The starting design was a 121-residue nanobody modelled against a largely helical surface of a bacterial HTH hxlR-type domain-containing protein. All structures and binding effects described here were computed, and experiments might show otherwise.

Target sequence: MAVFDLLGRKWNMRILWELHKTSLSFRALQQSCDGMSPSVLNTRIKQLTDAKLVISSPEGYKLTALGTSLMETLDPLRDWSAQWKEQLSK

Starting nanobody: QVQLQESGGGLVQAGGSLRLSCAASGTTANILISGWYRQAPGKEREFVAAILRNGVTLYADSVKGRFTISRDNAKNTVYLQMNSLKPEDTAVYYCAVLKFNPATGDADTYWGQGTQVTVSS

Computed backbone of the complex, before any changes:
């Protein structure tokens, strides 16, 4: 599965983003991803696990080393930091 | 929001080279990944190459060593240099970007219209 197909599917990027912050149980992920049904979440977790980006543990779901590397590579907060610096310069 | 315009396609003999360009306009903030897909007649669209925000590049095995993806951030343009072209590279080539929405945490893929590449034997 190509990276665009995986990350462009609704919720996948959101789940990775939340797990990048901390490990979460299934229920905590549902709550962090407001409006997502258990059936949809199950499907998304399977896709991310099959892609070796997410793993389950006693503490809940968390990113693998590969998943963590991907999120650091993408750096989704980069433009937020630039926007923050712009606001401070006003 | 973001609009993508491909150029540089055409007809070339086997062993030749082409350079594709993808110019992005409109709202170009929060692009995480830019890349190329291709689709030959009767086949599914397949991944070719991608460049991540930090400059990391990814290639399909079928094009490694022959194709090079690059980016000019000042022009909001991504390039695909295609060398040692083969008849099996014949396809419509599509530019794509993955754009992050920080308000929702979702990402969406945006596609160009495609440019034809034809490699004659």
């Amino acid at each position: 599965m190509a990276v665009f197909d995986l990350l462009g599917r609704k919720w996948n990027m959101r789940i990775l983003w939340e797990l990048h912050k901390t490990s979460l149980s299934f229920r905590a992920l549902q709550q962090s991803c407001d409006g997502m049904s258990p059936s949809v979440l199950n499907t998304r977790i399977k896709q991310l696990t099959d892609a070796k980006l997410v793993i389950s543990s006693p503490e809940g779901y968390k990113l693998t080393a590969l998943g963590t590397s991907l999120m650091e590579t993408l750096d989704p907060l980069r433009d937020w930091s630039a926007q923050w610096k712009e606001q401070l310069s006003k | 929001q973001v609009q993508l315009q491909e150029s540089g396609g055409g007809l070339v003999q086997a062993g030749g080279s082409l350079r594709l360009s993808c110019a992005a306009s409109g709202t170009t903030a929060n692009i995480l990944i830019s890349g190329w897909y291709r689709q030959a007649p009767g086949k599914e669209r397949e991944f070719v190459a991608a460049i991540l925000r930090n400059g990391v590049t990814l290639y399909a095995d079928s094009v490694k060593g022959r194709f090079t993806i690059s980016r000019d951030n000042a022009k909001n343009t991504v390039y695909l240099q295609m060398n040692s072209l083969k008849p099996e590279d014949t396809a419509v080539y599509y530019c794509a970007v993955l754009k992050f929405n920080p308000a929702t945490g979702d990402a969406d893929t945006y596609w160009g219209q495609g440019t034809q590449v034809t490699v004659s034997s």

Residues are numbered sequentially along each chain, not by an antibody scheme. All three of the binder's complementarity-determining regions (CDRs) met the target. Its Ile33, Tyr37, Ala96 and Leu98 gathered around target Phe4, while its Leu32, Ile33 and Leu52 covered target Leu74. Among the polar contacts, binder Arg53 formed a salt bridge with target Asp79, and the CDR3 backbone hydrogen-bonded to target Arg14.

## Step 1: Positions 53 and 98

With leucine in place of Arg53 and phenylalanine in place of Leu98, the nanobody's predicted binding was far worse than at the start. Besides its salt bridge, Arg53 in CDR2 had hydrogen-bonded to the backbone of target Asp75, and leucine can supply neither interaction. Leu98 in CDR3 had rested against target Phe4 and Leu7, where a ring may have fitted poorly. The variant had no reliable pose in which to check either explanation.

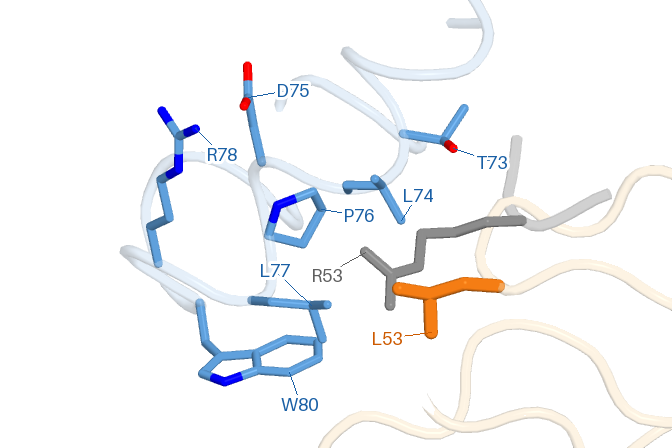
Leucine in place of Arg53 near target Asp75 and Arg78, with the old side chain gray, the new one orange and target residues blue. Only one of the repeated predictions is pictured each time, with dashes for its possible hydrogen bonds; the text counts only contacts that most of the models share.

## Step 2: Positions 32 and 54

As a result of tyrosine in place of Leu32 and threonine in place of Asn54, predicted affinity decreased. In CDR1, Leu32 had touched target Met13 and Leu74, whereas the larger tyrosine lay against Leu74 and Pro76. Threonine preserved the contact with target Thr73. Binder Tyr37 gained a hydrogen bond to the target backbone and Arg53 lost its own, suggesting a small rearrangement.

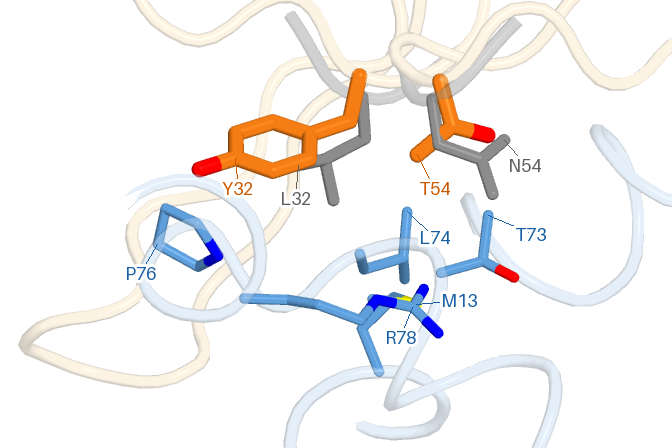
Tyrosine in place of Leu32 and threonine in place of Asn54, with target Met13, Thr73, Leu74 and Pro76.

## Step 3: Positions 30 and 98

Proline in place of Asn30, together with valine in place of Leu98, sharply reduced computed affinity and left the pose uncertain. The backbone of Asn30 had hydrogen-bonded to target Asp79, an arrangement that proline, rigid and lacking an amide hydrogen, could have disturbed. The shorter valine may also have failed to reach target Phe4 and Leu7.

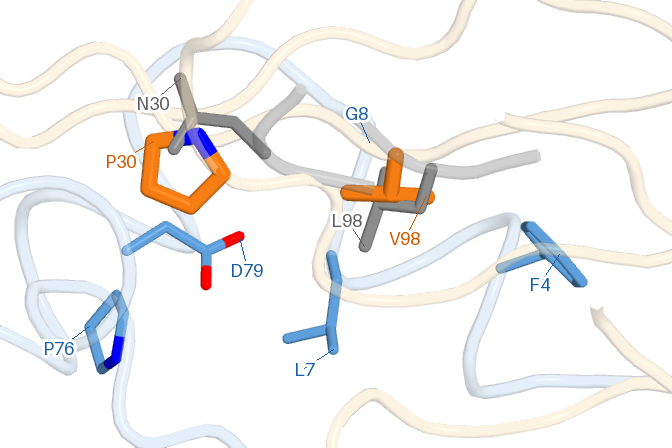
Valine in place of Leu98 and proline in place of Asn30, with target Phe4, Leu7 and Asp79.

## Step 4: Positions 52 and 53

Modelling suggested that, with methionine in place of Leu52 and glycine in place of Arg53, the binder lost affinity. Leu52 had packed against target Leu74, but methionine only grazed target Val3 and Thr73. Glycine gave up arginine's polar contacts and scarcely reached target Thr73. Both mutations thus appeared to loosen CDR2.

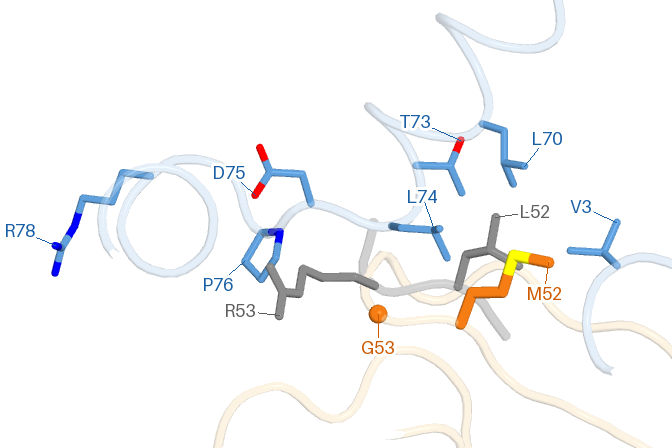
Glycine in place of Arg53 and methionine in place of Leu52, with target Val3, Thr73 and Leu74.

## Step 5: Positions 98 and 100

With phenylalanine in place of Leu98 and tryptophan in place of Phe100, predicted binding was much worse than that of the best design so far, still the original. These CDR3 residues had covered nonpolar surface, Leu98 at target Phe4 and Leu7, and Phe100 at target Met13 and Pro76. Enlarging both may have crowded the interface, although no dependable pose emerged.

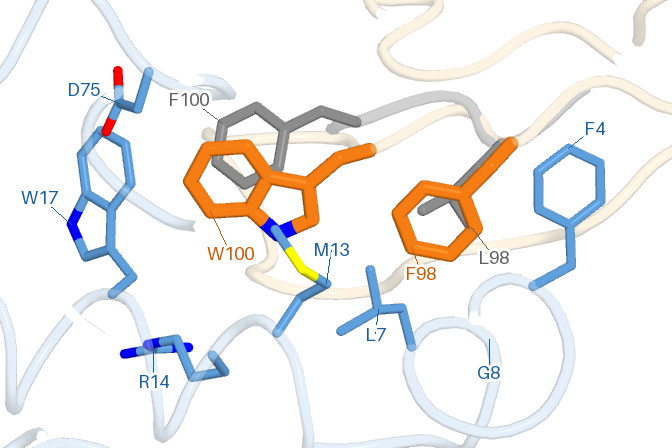
Tryptophan in place of Phe100 and phenylalanine in place of Leu98, with target Phe4, Leu7, Met13 and Trp17.

## Step 6: Positions 30 and 98

As a result of arginine in place of Asn30 and tyrosine in place of Leu98, computed affinity fell steeply. Arginine might in principle have paired with target Asp79, but the binder could not be placed with confidence. Tyrosine's bulk and hydroxyl were plausibly ill suited to the patch at target Phe4 and Leu7.

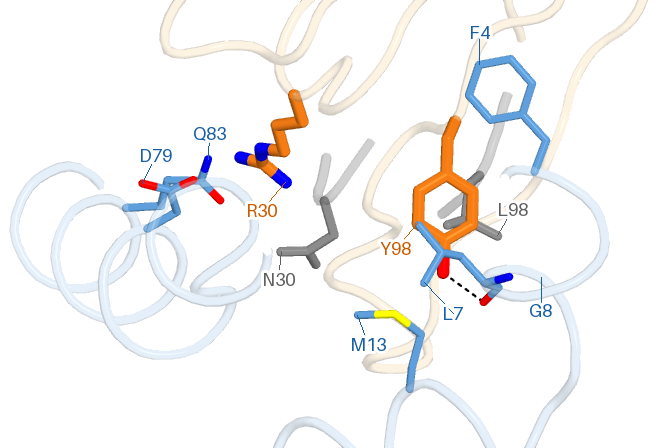
Tyrosine in place of Leu98 and arginine in place of Asn30, with target Phe4, Leu7 and Asp79.

## Step 7: Positions 33 and 53

Leucine in place of Ile33, combined with lysine in place of Arg53, reduced predicted affinity. Leucine stayed on target Phe4 but left target Leu74, a reminder that isomers can pack differently. Lysine retained the salt bridge to target Asp79 without arginine's contacts to target Asp75 and Arg78. Binder Phe100 also came away from target Met13.

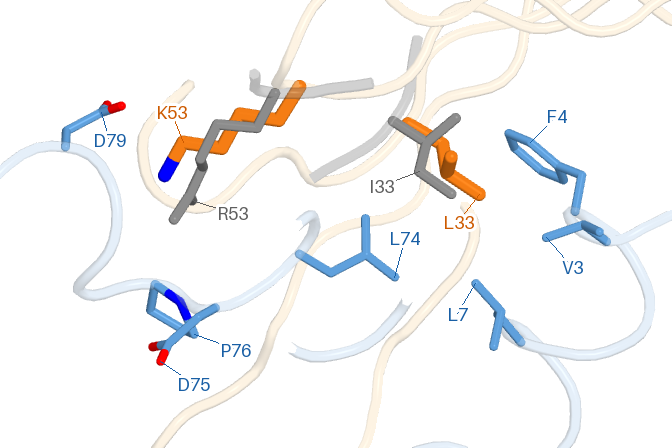
Lysine in place of Arg53 and leucine in place of Ile33, with target Phe4, Leu74 and Asp79.

## Step 8: Positions 53 and 96

Modelling suggested that, given phenylalanine in place of Arg53 and valine in place of Ala96, the binder lost a great deal of affinity. Its pose was unresolved. Phenylalanine could not reproduce arginine's polar bonds, and valine may have needed more room than alanine had occupied beside target Phe4.

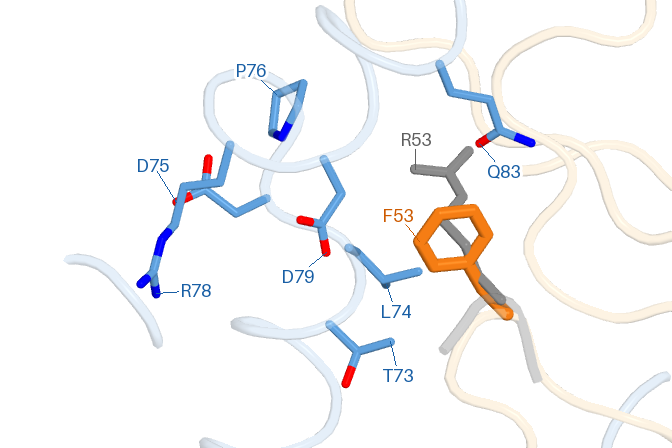
Phenylalanine in place of Arg53, with target Asp75, Arg78 and Asp79.

## Step 9: Positions 53 and 54

With asparagine in place of Arg53 and serine in place of Asn54, predicted binding was on par with that of the best design so far. Asn53 made no lasting contact, Ser54 stayed against target Thr73, and binder Asp106 gained a salt bridge to target Arg14. That bridge, and relief of the repulsion between binder Arg53 and target Arg78, may have offset the lost bonds. The starting design was kept.

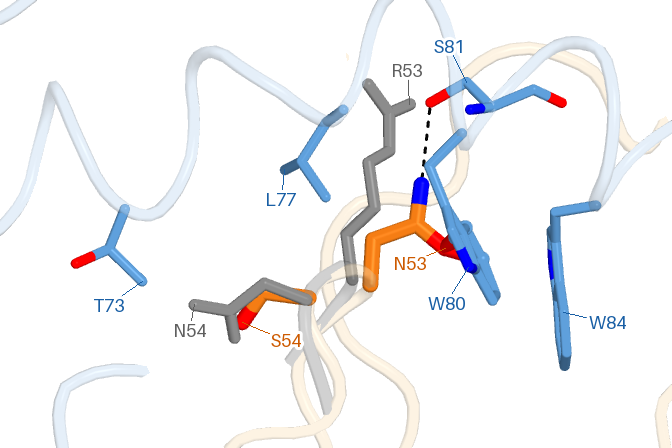
Asparagine in place of Arg53 and serine in place of Asn54, with the old binder laid onto the new pose beside target Thr73, Leu77 and Trp80.

## Step 10: Positions 32, 53, 54 and 100

As a result of tyrosine in place of Leu32, asparagine in place of Arg53, threonine in place of Asn54 and leucine in place of Phe100, predicted affinity dropped greatly. The mutations at 32 and 54 had already fared poorly together, and removing the ring that met target Met13 and Pro76 may have added to the cost. No trustworthy pose was available to clarify this.

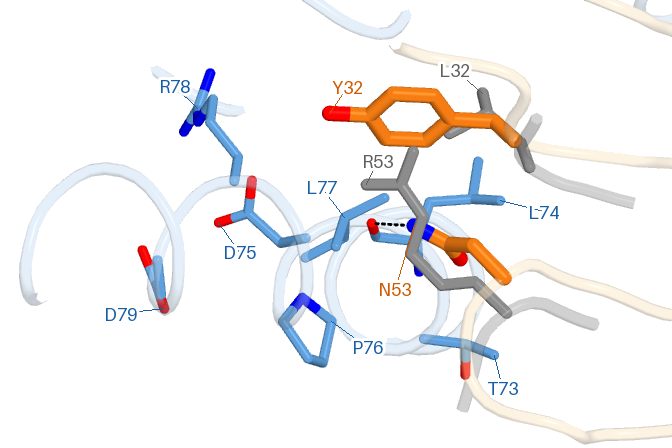
Asparagine in place of Arg53 and tyrosine in place of Leu32, with target Leu74, Pro76 and Asp79.

## Step 11: Positions 53 and 55

Asparagine in place of Arg53, paired with lysine in place of Gly55, enhanced predicted affinity, and both were carried forward. Asn53 hydrogen-bonded to the backbone of target Thr73 and Leu74 and to target Arg78, offering a neutral partner where like charges had been close. Lys55 only brushed target Glu72 and Thr73. Binder Asp106 again paired with target Arg14, while Asn54 left target Thr73. Since asparagine had brought no net gain in step 9, its value probably depended on its neighbours.

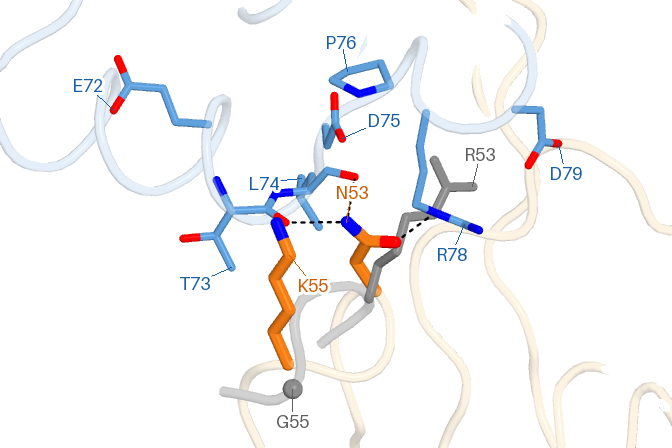
Asparagine in place of Arg53 and lysine in place of Gly55, with target Glu72, Thr73, Leu74 and Arg78.

## Step 12: Positions 30 and 35

Modelling suggested that, with serine in place of Asn30 and proline in place of Gly35, the binder gained affinity, making this the best design so far. Serine preserved the backbone hydrogen bond to target Asp79. Glycine had hardly reached target Phe4, but proline packed against the ring, as framework Trp111 now did too. The backbone of binder Asn53 also bonded to target Arg78. Fuller enclosure of target Phe4 was a plausible cause, though neither mutation was tested alone.

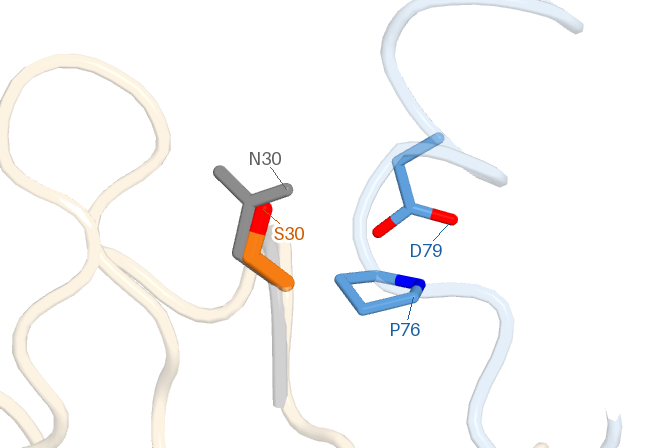
Serine in place of Asn30, with target Pro76 and Asp79.

## Step 13: Positions 32 and 52

With asparagine in place of Leu32 and tyrosine in place of Leu52, computed binding was far worse than that of the best design so far, and no clear pose formed. The leucines had shared target Leu74, with Leu32 also reaching target Pro76 and Leu52 reaching target Thr73. A polar amide and a bulky phenol probably matched this largely nonpolar patch less well.

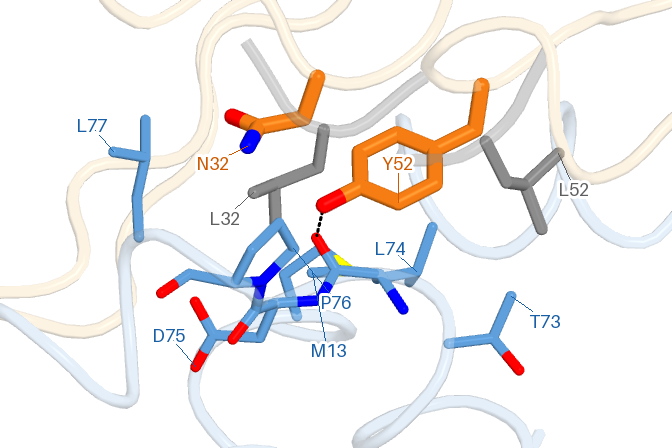
Tyrosine in place of Leu52 and asparagine in place of Leu32, with target Thr73, Leu74 and Pro76.

## Step 14: Positions 29, 102, 108 and 109

As a result of serine in place of Ala29, valine in place of Pro102, glutamate in place of Asp108 and valine in place of Thr109, predicted affinity increased, and all four were kept.

Ala29 had merely skimmed target Asp79. Serine lay against target Ala82 and Gln83 and hydrogen-bonded to target Glu86 through its hydroxyl and backbone, while binder Thr27 and Thr28 also engaged that glutamate. Pro102 had only grazed target Leu77, whereas valine packed against target Leu77, Trp80 and Gln83 and made a backbone hydrogen bond to the last. Val109 added target Gly8 to the existing Phe4 contact, and position 108 remained without a stable partner. The broader interface apparently outweighed some lost contact between binder Asn53 and target Arg78, but no single mutation could be credited.

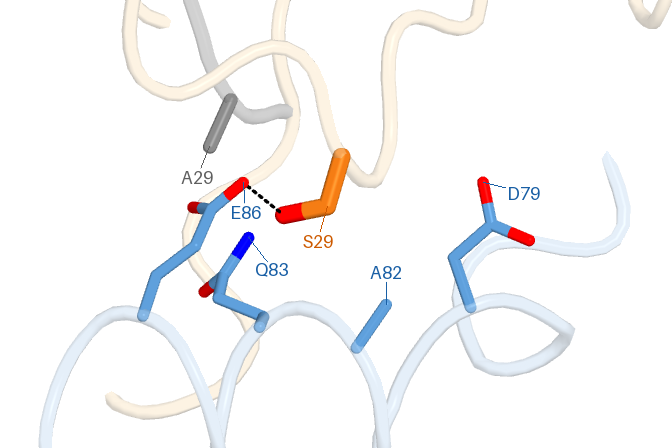
Serine in place of Ala29, with target Asp79, Ala82, Gln83 and Glu86.

## Step 15: Positions 96 and 98

Valine in place of Ala96, together with arginine in place of Leu98, greatly reduced predicted affinity and left the binder's placement in doubt. Both original residues had touched target Phe4, and Leu98 by now also met target Met13 as well as Leu7. Burying a charge there would probably have been costly, and valine may have added crowding.

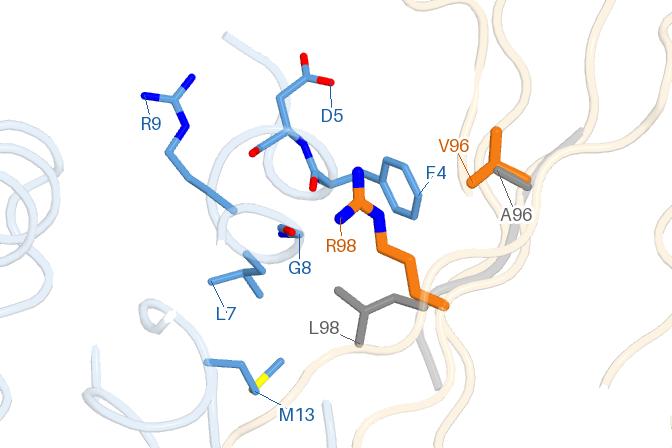
Arginine in place of Leu98 and valine in place of Ala96, with the variant laid onto the earlier pose beside target Phe4, Leu7 and Met13.

## Step 16: Positions 28, 100, 102 and 109

Modelling suggested that, with isoleucine in place of Thr28, leucine in place of Phe100, proline in place of Val102 and threonine in place of Val109, the binder lost much of its affinity. The pose shifted, and Ile28 and Pro102 made no sustained contact. Leu100 kept target Trp17 but lost Met13, Pro76 and Gln83, while Thr109 kept only target Phe4. Although binder Leu52 gained contact with target Thr73, Thr27 and Ser29 lost their packing, suggesting that CDR1 and CDR3 had loosened together.

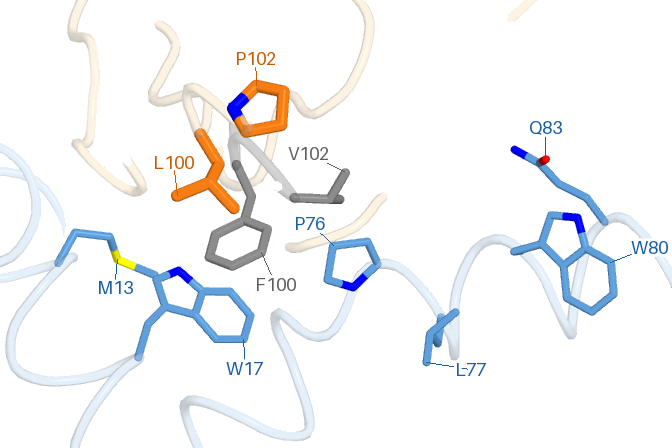
Leucine in place of Phe100 and proline in place of Val102, with target Met13, Trp17, Leu77, Trp80 and Gln83.

## The resulting design

The best design overall came from step 14 and was predicted, with a confidently modelled interface, to bind far better than the start. It carried the new residues Ser29, Ser30, Pro35, Asn53, Lys55, Val102, Glu108 and Val109.

Final nanobody: QVQLQESGGGLVQAGGSLRLSCAASGTTSSILISPWYRQAPGKEREFVAAILNNKVTLYADSVKGRFTISRDNAKNTVYLQMNSLKPEDTAVYYCAVLKFNVATGDAEVYWGQGTQVTVSS

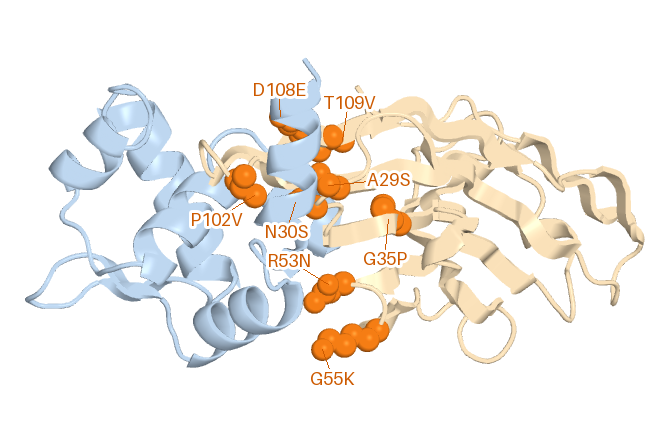
The final complex, with the target pale blue, the binder pale orange and side chains that differ from the start as orange spheres.

The predictions favored a closely fitted nonpolar core. Binder Ile33, Pro35, Tyr37, Ala96, Leu98, Val109 and Trp111 surrounded target Phe4, leucines at 32 and 52 covered target Leu74, and the ring of Phe100 spanned target Met13, Trp17 and Pro76. Around that core they favored a small hydrogen-bonding residue at 29 for target Glu86, valine at 102 for target Leu77 and Trp80, and an acid at 106 for target Arg14. Near target Arg78 they preferred a neutral amide at 53, accompanied by lysine at 55.

The changes to avoid, by the same predictions, were larger, smaller or charged replacements for binder Leu98, added bulk at 96, and departures from Leu32, Ile33, Leu52 or Phe100. Because mutations always came in groups, these preferences remained inferences. Together they favored preserving the core's hydrophobic side chains, filling the space beside target Phe4, and extending hydrogen bonds along the helix bearing target Gln83 and Glu86.